Tuning an antibody against a Shewanella algae protein

The starting design is an antibody Fv, made of heavy chain (HC) and light chain (LC) variable domains, that sits mainly on two loops of a DUF6892 domain-containing protein from Shewanella algae. Every structure and change in binding described here is a computer prediction, not a measurement.

Target sequence: MNSFKDFGLKLLVIEELMYRQDSLSPKFSLAEFAAEYCGGEIERNDAGEIPQVIDFYQALDIADTELAKVTELYQDDGLSGGAEVYYNINPYWDPGCGDSILAVKDIAAEDLSLLPNLKLITTTDLNNLSAGFIAAAEKRGVKVIEE

Starting design: VH: QVQLQQSDAELVKPGASVKISCKASGYNFRRYPVHWVKQKPEQGLEWIGYIISEAGLLKYNEKFKGKATLTADKSSSTAYMQLNSLTSEDSAVYFCKMGEYHYWGQGTTLTVSS VL: DIVMTQSQKFMSTSLGNRVSVTCKASQNINDRLAWFQQKPGQSPKTLIYSATKRYSGVPDRFTGSGSGTDFTLTINNVQSEDLAEYFCQQAYSNTYTFGGGTKLEIK

In silico complex, binder last:
């Protein structure tokens, strides 16, 4: 029902609700996924990511009552953009070999209506948020800061 | 400062077992893979396997299944590789390394001699 | 398994020259390739990851190029400290494999 057009923004929302607030179920755990589904054999796509984890997050339907709980989002590009979600998608990526690749694109501006109580977006690198998205967020009264 | 400190060189007899340690510091040991690599003179490098202790992910190169056993102690940030049923073909330098590309330990020389 | 081939086992050059070390994969690995330097008696050190990206602290005279199946490490302005063996490694599959190595000698 609630379909995000930008996956990068959806991942930040999942990070906030599922891992920071611990309020969204079912909670994805890579350890449980590995034990139950893979038998220790994980296939990776061309980008090195685990497709089944991507599919889980993409398929997640987040009710309006849960989306209303989002008052802030935090994007960390030091280890990953949306740290737990990125780790679960690609646990093989080294901390010394790359930056976060989970960018929020212009199309995410259309998703802002899904987050009626969002007040603050914090990022460690403004380049991971598109200028169009930032402008749309600020027009809605959402503060965007870089720390 | 990421550091991987491996245990000292070993001289062992055929048929024995050995357990090589790799103590990690300077990063989140539990979340990132620890790989093990074998290097023989003239035969190059062979990947043995990895362990990601927090996620419980473990994979062996098929060539080393039954030969190598990988474990980790999260509380001491130490990875271990046990090599069983040693033969002269197991004489090599063994490295631990962090992640797919990152830092390598100093290596542990194993000599299997009768 | 993905076979990584370094066809030149030995290369000899002079200080200041440009040398290229090649590595060929038995199948497409996109850009999932690293280059390592191993000096005599030392552990390997990462030079290049993702085929073209220089690891932190690596001099800019080291460059990586290629994608797919054919990869090259280029060393410009060779220095005496570049006396080493150079290995490629693919990270496309979870069964990691290495090239056989290329020993660089400096006259």
């Amino acid at each position: 029902m609630n379909s995000f057009k930008d996956f990068g923004l959806k991942l930040l929302v999942i990070e906030e609700l599922m891992y920071r607030q611990d309020s969204l179920s079912p909670k994805f755990s890579l350890a449980e996924f590995a034990a139950e589904y893979c038998g220790g054999e994980i296939e990776r796509n061309d980008a090195g990511e685990i497709p089944q984890v991507i599919d889980f997050y993409q398929a997640l339907d987040i009710a309006d009552t849960e989306l209303a709980k989002v008052t802030e989002l935090y994007q960390d590009d030091g280890l990953s953009g949306g740290a737990e979600v990125y780790y679960n998608i690609n646990p093989y990526w080294d901390p010394g070999c790359g930056d976060s690749i989970l960018a929020v694109k212009d199309i995410a501006a259309e998703d802002l209506s899904l987050l009626p109580n969002l007040k603050l977006i914090t990022t460690t690198d403004l380049n991971n948020l598109s200028a169009g998205f930032i402008a749309a967020a600020e027009k809605r009264g959402v503060k965007v800061i870089e720390e | 400062q990421v550091q991987l400190q491996q245990s000292d060189a070993e001289l062992v007899k055929p048929g024995a077992s050995v357990k090589i340690s790799c103590k990690a510091s300077g990063y989140n040991f539990r979340r990132y893979p620890v790989h093990w690599v074998k290097q023989k003179p003239e035969q190059g490098l062979e990947w043995i396997g990895y362990i990601i202790s927090e996620a419980g992910l473990l994979k062996y190169n098929e060539k080393f299944k039954g030969k190598a056993t990988l474990t980790a102690d999260k509380s001491s940030s130490t990875a271990y590789m046990q090599l069983n049923s040693l033969t002269s073909e197991d004489s090599a330098v063994y490295f631990c390394k962090m992640g797919e590309y990152h830092y390598w330990g100093q290596g542990t020389t194993l000599t299997v001699s009768s | 398994d993905i076979v990584m081939t370094q066809s030149q086992k030995f290369m000899s050059t002079s200080l200041g020259n440009r040398v290229s070390v090649t590595c060929k994969a038995s199948q497409n690995i996109n850009d999932r390739l690293a280059w390592f330097q191993q000096k005599p008696g030392q552990s390997p050190k990462t030079l290049i990851y993702s085929a073209t990206k220089r690891y932190s602290g690596v001099p800019d005279r080291f460059t990586g190029s290629g994608s797919g199946t054919d990869f090259t490490l280029t060393i410009n302005n060779v220095q005496s400290e570049d006396l080493a063996e150079y290995f490629c490694q693919q990270a496309y599959s979870n069964t990691y494999t290495f090239g056989g190595g290329t020993k660089l000698e400096i006259k």

Numbering runs sequentially along each chain, and residues without an HC or LC label belong to the target. The HC binding loops (CDRs) gather around the target loop from Pro91 to Cys97 and reach helical residues such as Glu84 and Tyr87. LC CDR3 meets the other loop at Ile42, Arg44 and Asp46.

Round 1 tries HC E100G. In CDR3, HC Glu100 forms a salt bridge with Arg44, packs against Tyr92 and has a backbone hydrogen bond with Asp94. What happens without its side chain?

Result: Computed binding falls sharply, and no reliable pose emerges. Glycine has neither the charge nor the packing surface, so the design probably loses a link between the two target loops.

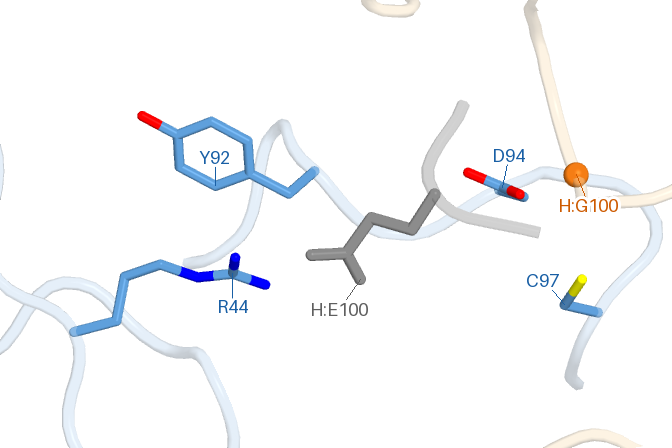
HC E100G overlaid on the earlier pose near Arg44, Tyr92, Asp94 and Cys97, with the old side chain gray, the new residue orange and target residues blue. These views use one predicted model apiece and draw its polar contacts as dashes; a bond that most other predictions lack is treated as absent in the text.

Round 2 tries HC P33V in CDR1, where the proline only grazes Pro91 and Tyr92. How does valine compare?

Result: The modelled interaction gets stronger. HC Val33 makes a backbone-to-backbone hydrogen bond with Pro91 and packs against Tyr92, while HC Glu100 gains a backbone bond with Tyr92. Unlike proline, valine has a backbone NH to donate, which likely helps. The mutation is kept.

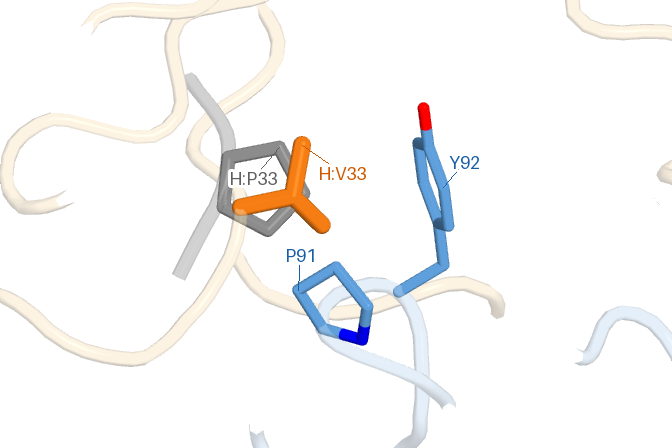
HC P33V beside Pro91 and Tyr92.

Round 3 tries HC Y101H. This CDR3 tyrosine rests against Asp94 and shares a backbone hydrogen bond with it. What does a smaller ring do?

Result: Computed binding goes down. Histidine still touches Asp94, but the hydrogen bond disappears, as does the one between HC Val33 and Pro91. A larger ring may be needed to hold the backbone in place.

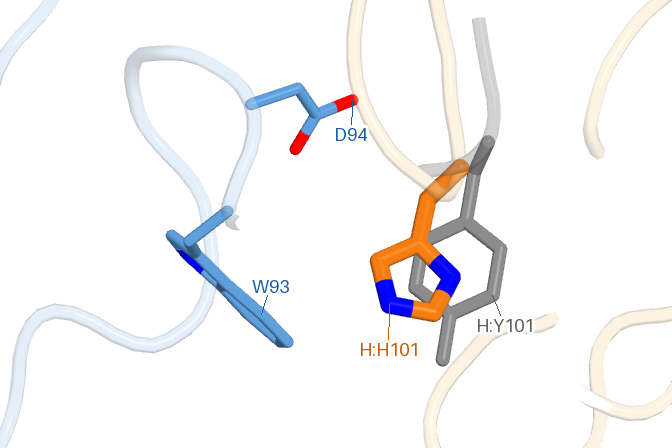
HC Y101H beside Trp93 and Asp94.

Round 4 tries LC K53Y in CDR2, where the lysine just brushes Asp99. Does swapping a charge for an aromatic ring matter here?

Result: Predicted binding stays about level. The tyrosine finds no lasting contact, suggesting that this position is peripheral. HC Glu54 also moves away from the like-charged Glu84, without evident benefit. Lysine stays.

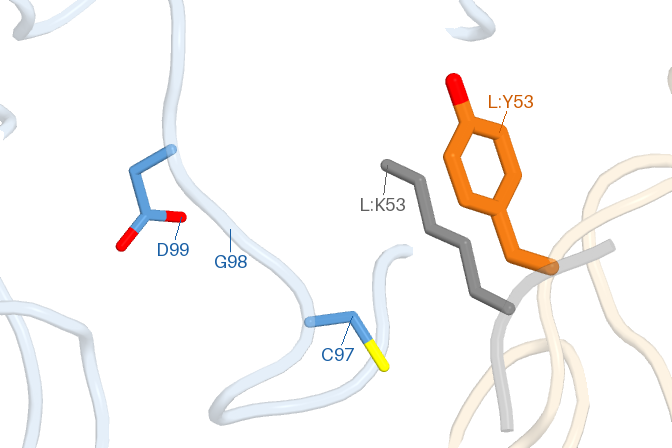
LC K53Y near Cys97, Gly98 and Asp99.

Round 5 tries LC Y96R. This CDR3 tyrosine hydrogen bonds to Arg44. How does arginine, another polar side chain, fare?

Result: The modelled interaction gets much weaker, with no dependable pose. Tyrosine's hydroxyl can accept a hydrogen bond from Arg44, whereas another arginine cannot and would probably repel it.

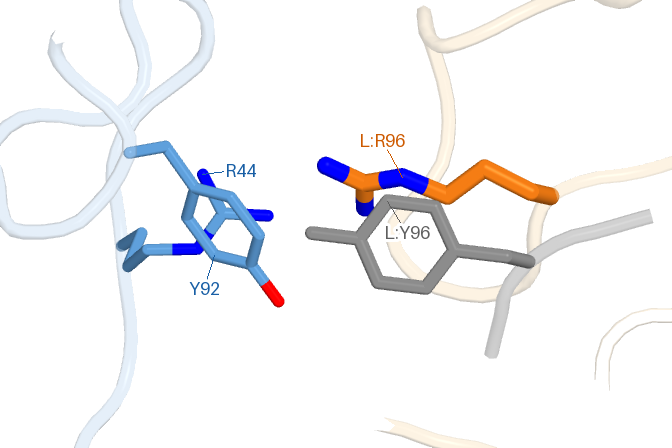
LC Y96R near Arg44 and Tyr92.

Round 6 tries LC N94Y, also in CDR3. The asparagine hydrogen bonds to Arg44 and to the backbone of Ile42. What does a large ring bring?

Result: There is a steep drop in computed binding. The tyrosine still bonds to Arg44 and packs against it and Tyr92, but the Ile42 bond is gone, along with the one from LC Tyr92 to Asp46. A compact amide seems to fit this loop better than extra bulk.

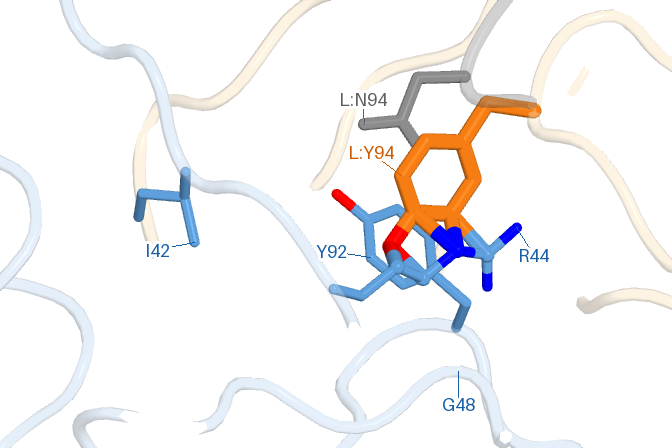
LC N94Y among Ile42, Arg44, Gly48 and Tyr92.

Round 7 tries HC Y101W, returning to the tyrosine that packs against and bonds with Asp94. What if the ring grows?

Result: The modelled interaction hardly changes. Tryptophan keeps the Asp94 contacts and adds packing against Trp93. Together with round 3, this suggests that a large aromatic ring suffices and more surface adds little. Tyrosine is retained.

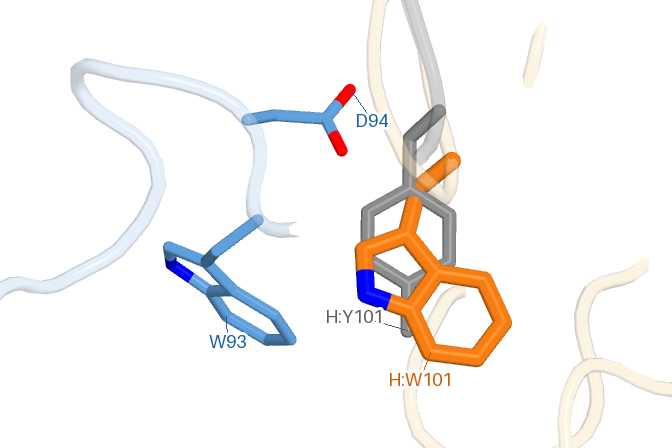
HC Y101W beside Trp93 and Asp94.

Round 8 tries HC Y50V + LC K53R, both in CDR2 loops. HC Tyr50 packs against and hydrogen bonds to Tyr92, while LC Lys53 lightly touches Asp99. How does the pair perform?

Result: Computed binding goes down heavily, and the model cannot settle on a pose. Valine lacks tyrosine's reach and hydroxyl, which makes it a suspect, but this round alone cannot separate the mutations.

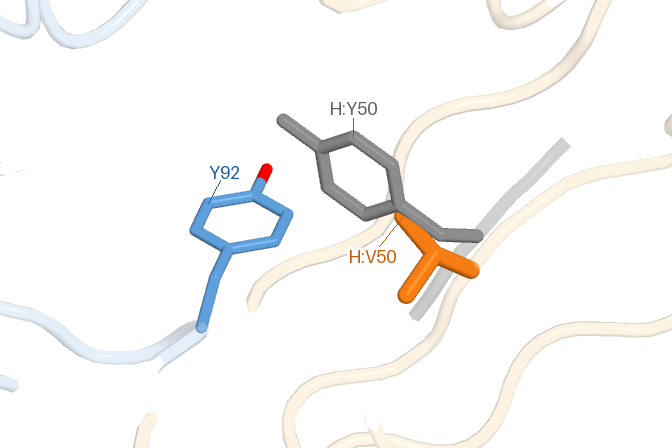
HC Y50V near Tyr92.

Round 9 tries HC V33D. The valine lies against Tyr92 and bonds through its backbone to Pro91. What does a negative charge do there?

Result: The modelled interaction becomes far weaker, and the pose shifts. Aspartate touches Tyr92 and bonds to the Trp93 backbone, but the Pro91 bond is lost. So are the backbone bonds of HC Glu100 with Tyr92 and Asp94, and of HC Tyr101 with Asp94. A backbone NH is apparently not enough: this snug site likely needs a nonpolar side chain too.

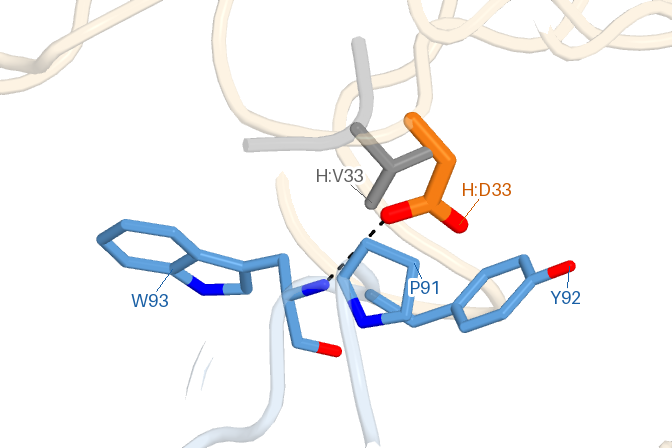
HC V33D beside Pro91, Tyr92 and Trp93.

Round 10 tries LC K53R alone, replacing the lysine at the edge of Asp99. What does arginine do by itself?

Result: Computed binding is essentially unchanged, so lysine stays. Arginine makes no stable contact, though HC Tyr32 picks up packing against Gly81. This points to HC Y50V as the main cause of the loss in round 8.

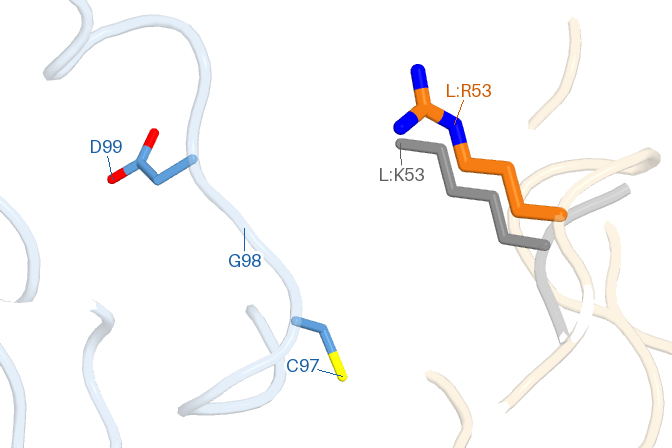
LC K53R near Cys97, Gly98 and Asp99.

Round 11 tries HC Y50W. The tyrosine offers Tyr92 both a ring and a hydrogen bond. How does a different aromatic compare?

Result: Predicted binding goes down. Tryptophan preserves the packing but not the hydrogen bond, and LC Tyr92 loses its bond to Asp46. With the valine result, this suggests that tyrosine's shape and hydroxyl both matter.

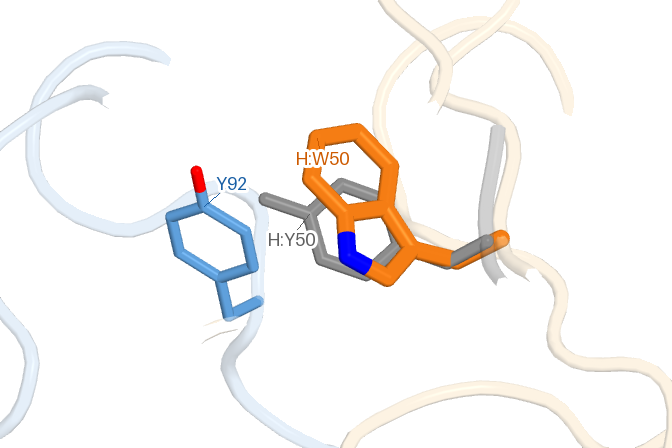
HC Y50W beside Tyr92.

Round 12 tries HC H102S in CDR3, where histidine leans on Asp94 and Cys97. What follows from a small polar replacement?

Result: The modelled interaction holds steady. Serine gives up Cys97 but touches Asp94 and has a backbone hydrogen bond with it, so the ring seems dispensable. With no clear gain, histidine remains.

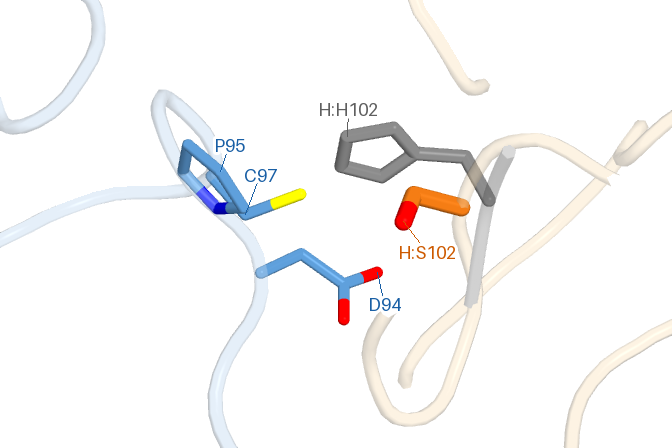
HC H102S near Asp94, Pro95 and Cys97.

Round 13 tries HC Y32N + LC Y92R. HC Tyr32 in CDR1 packs against Pro95, and LC Tyr92 in CDR3 hydrogen bonds to Asp46. What happens when both rings are replaced?

Result: Computed binding goes up, and both mutations join HC P33V in the best design so far. HC Asn32 packs against Tyr87 and hydrogen bonds to the backbones of Pro91 and Trp93, while LC Arg92 forms a salt bridge with Asp46. HC Asn28 now touches Tyr87, and HC Glu54 moves away from Glu84. An amide suits exposed backbone and arginine suits an acid, so either or both could explain the gain.

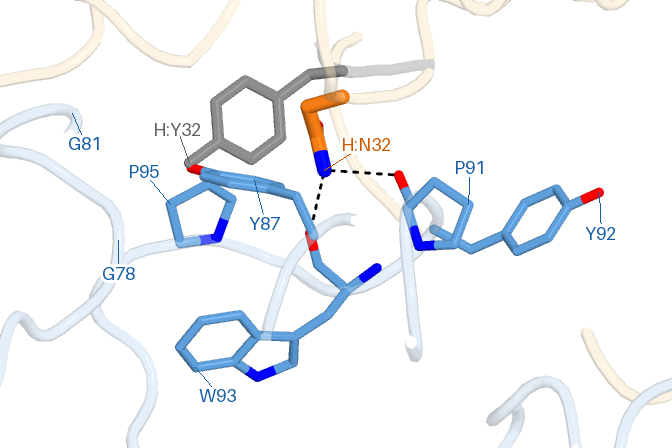
HC Y32N with nearby residues including Tyr87, Pro91, Trp93 and Pro95.

Round 14 tries HC N28A, at the CDR1 asparagine that now packs against Tyr87. What does trimming it to a methyl group do?

Result: The modelled interaction gets stronger, and the mutation is carried forward. Alanine scarcely reaches Tyr87, so the contacts do not explain the improvement.

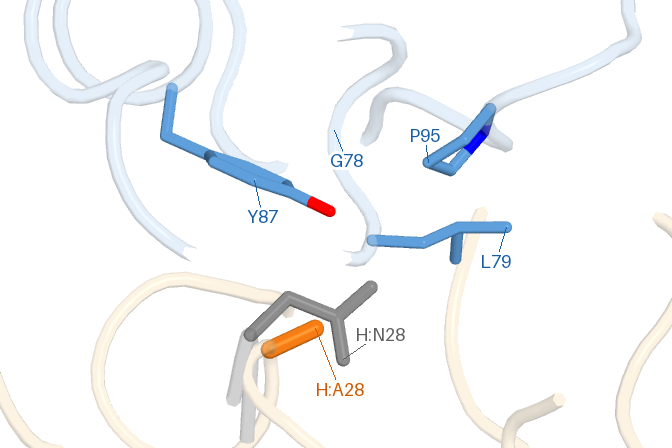
HC N28A near Gly78, Leu79, Tyr87 and Pro95.

Round 15 tries HC R31K. This CDR1 arginine forms a salt bridge with Glu84 and packs against it and Tyr87. Does the kind of positive side chain matter?

Result: Computed binding barely moves, and arginine stays. Lysine keeps the salt bridge and the Tyr87 packing, and HC Tyr103 gains contact with Pro95. Either long, positive side chain appears to serve.

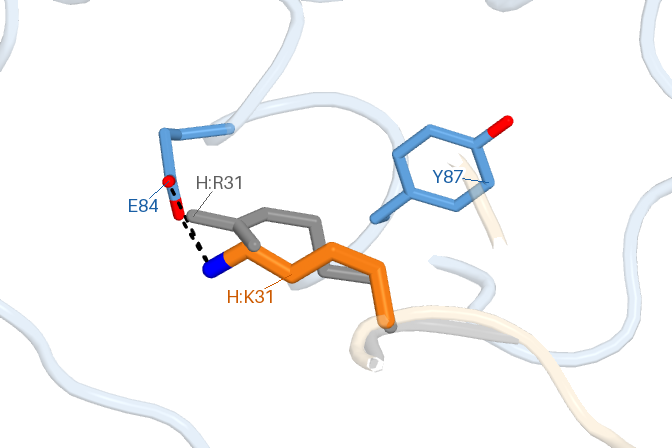
HC R31K beside Glu84 and Tyr87.

Round 16 tries LC A91F in CDR3, where alanine makes only a glancing contact with Arg44. What does added bulk do?

Result: The modelled interaction weakens greatly. Phenylalanine still hardly touches Arg44, yet HC Asn32 loses its Tyr87 packing, and it and HC Val33 lose their bonds to Pro91. HC Glu100 ends up near the like-charged Asp94. New contacts, an HC Arg30 salt bridge with Glu84 and HC Tyr101 packing against Cys97, do not compensate. The ring may crowd the antibody's own loops and disturb their fit.

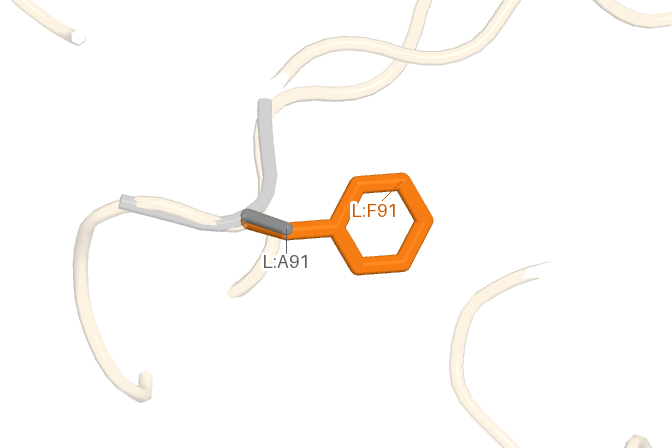
HC N/A

The best design overall carries HC N28A + HC Y32N + HC P33V + LC Y92R. Its predicted binding is much stronger than that of the starting design, and the modelled interface is moderately confident.

Final design: VH: QVQLQQSDAELVKPGASVKISCKASGYAFRRNVVHWVKQKPEQGLEWIGYIISEAGLLKYNEKFKGKATLTADKSSSTAYMQLNSLTSEDSAVYFCKMGEYHYWGQGTTLTVSS VL: DIVMTQSQKFMSTSLGNRVSVTCKASQNINDRLAWFQQKPGQSPKTLIYSATKRYSGVPDRFTGSGSGTDFTLTINNVQSEDLAEYFCQQARSNTYTFGGGTKLEIK

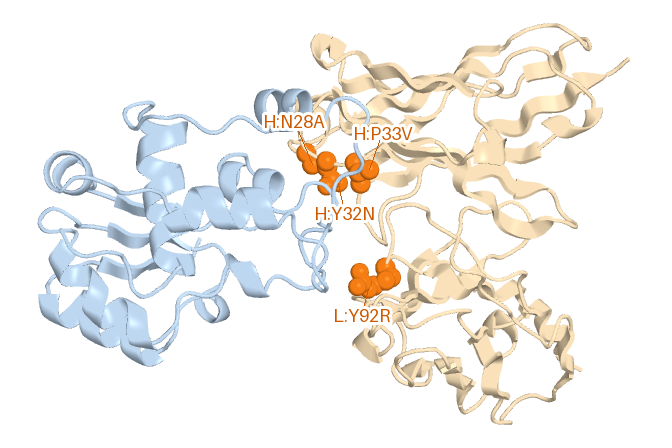
The final complex, with the target pale blue, the binder pale orange and the side chains that differ from the start as orange spheres.

Against this target, the predictions favor a close fit to the loop from Pro91 to Asp94. That means nonpolar valine at HC 33, tyrosine at HC 50 against Tyr92, and tyrosine or tryptophan at HC 101. Arg44 is best met by hydrogen bond acceptors: HC Glu100, LC Asn94 and LC Tyr96. Glu84 pairs with arginine or lysine at HC 31. Asparagine at HC 32 and arginine at LC 92, facing Asp46, are favored as a pair, and alanine is preferred to asparagine at HC 28. LC 53 and HC 102 tolerate the changes tried.

The predictions argue against stripping the side chain from HC 100, placing a positive charge at LC 96 or an acid at HC 33, and adding large rings at LC 91 or LC 94. New contacts seem to be worth little when they cost the hydrogen bonds that hold the target's loops.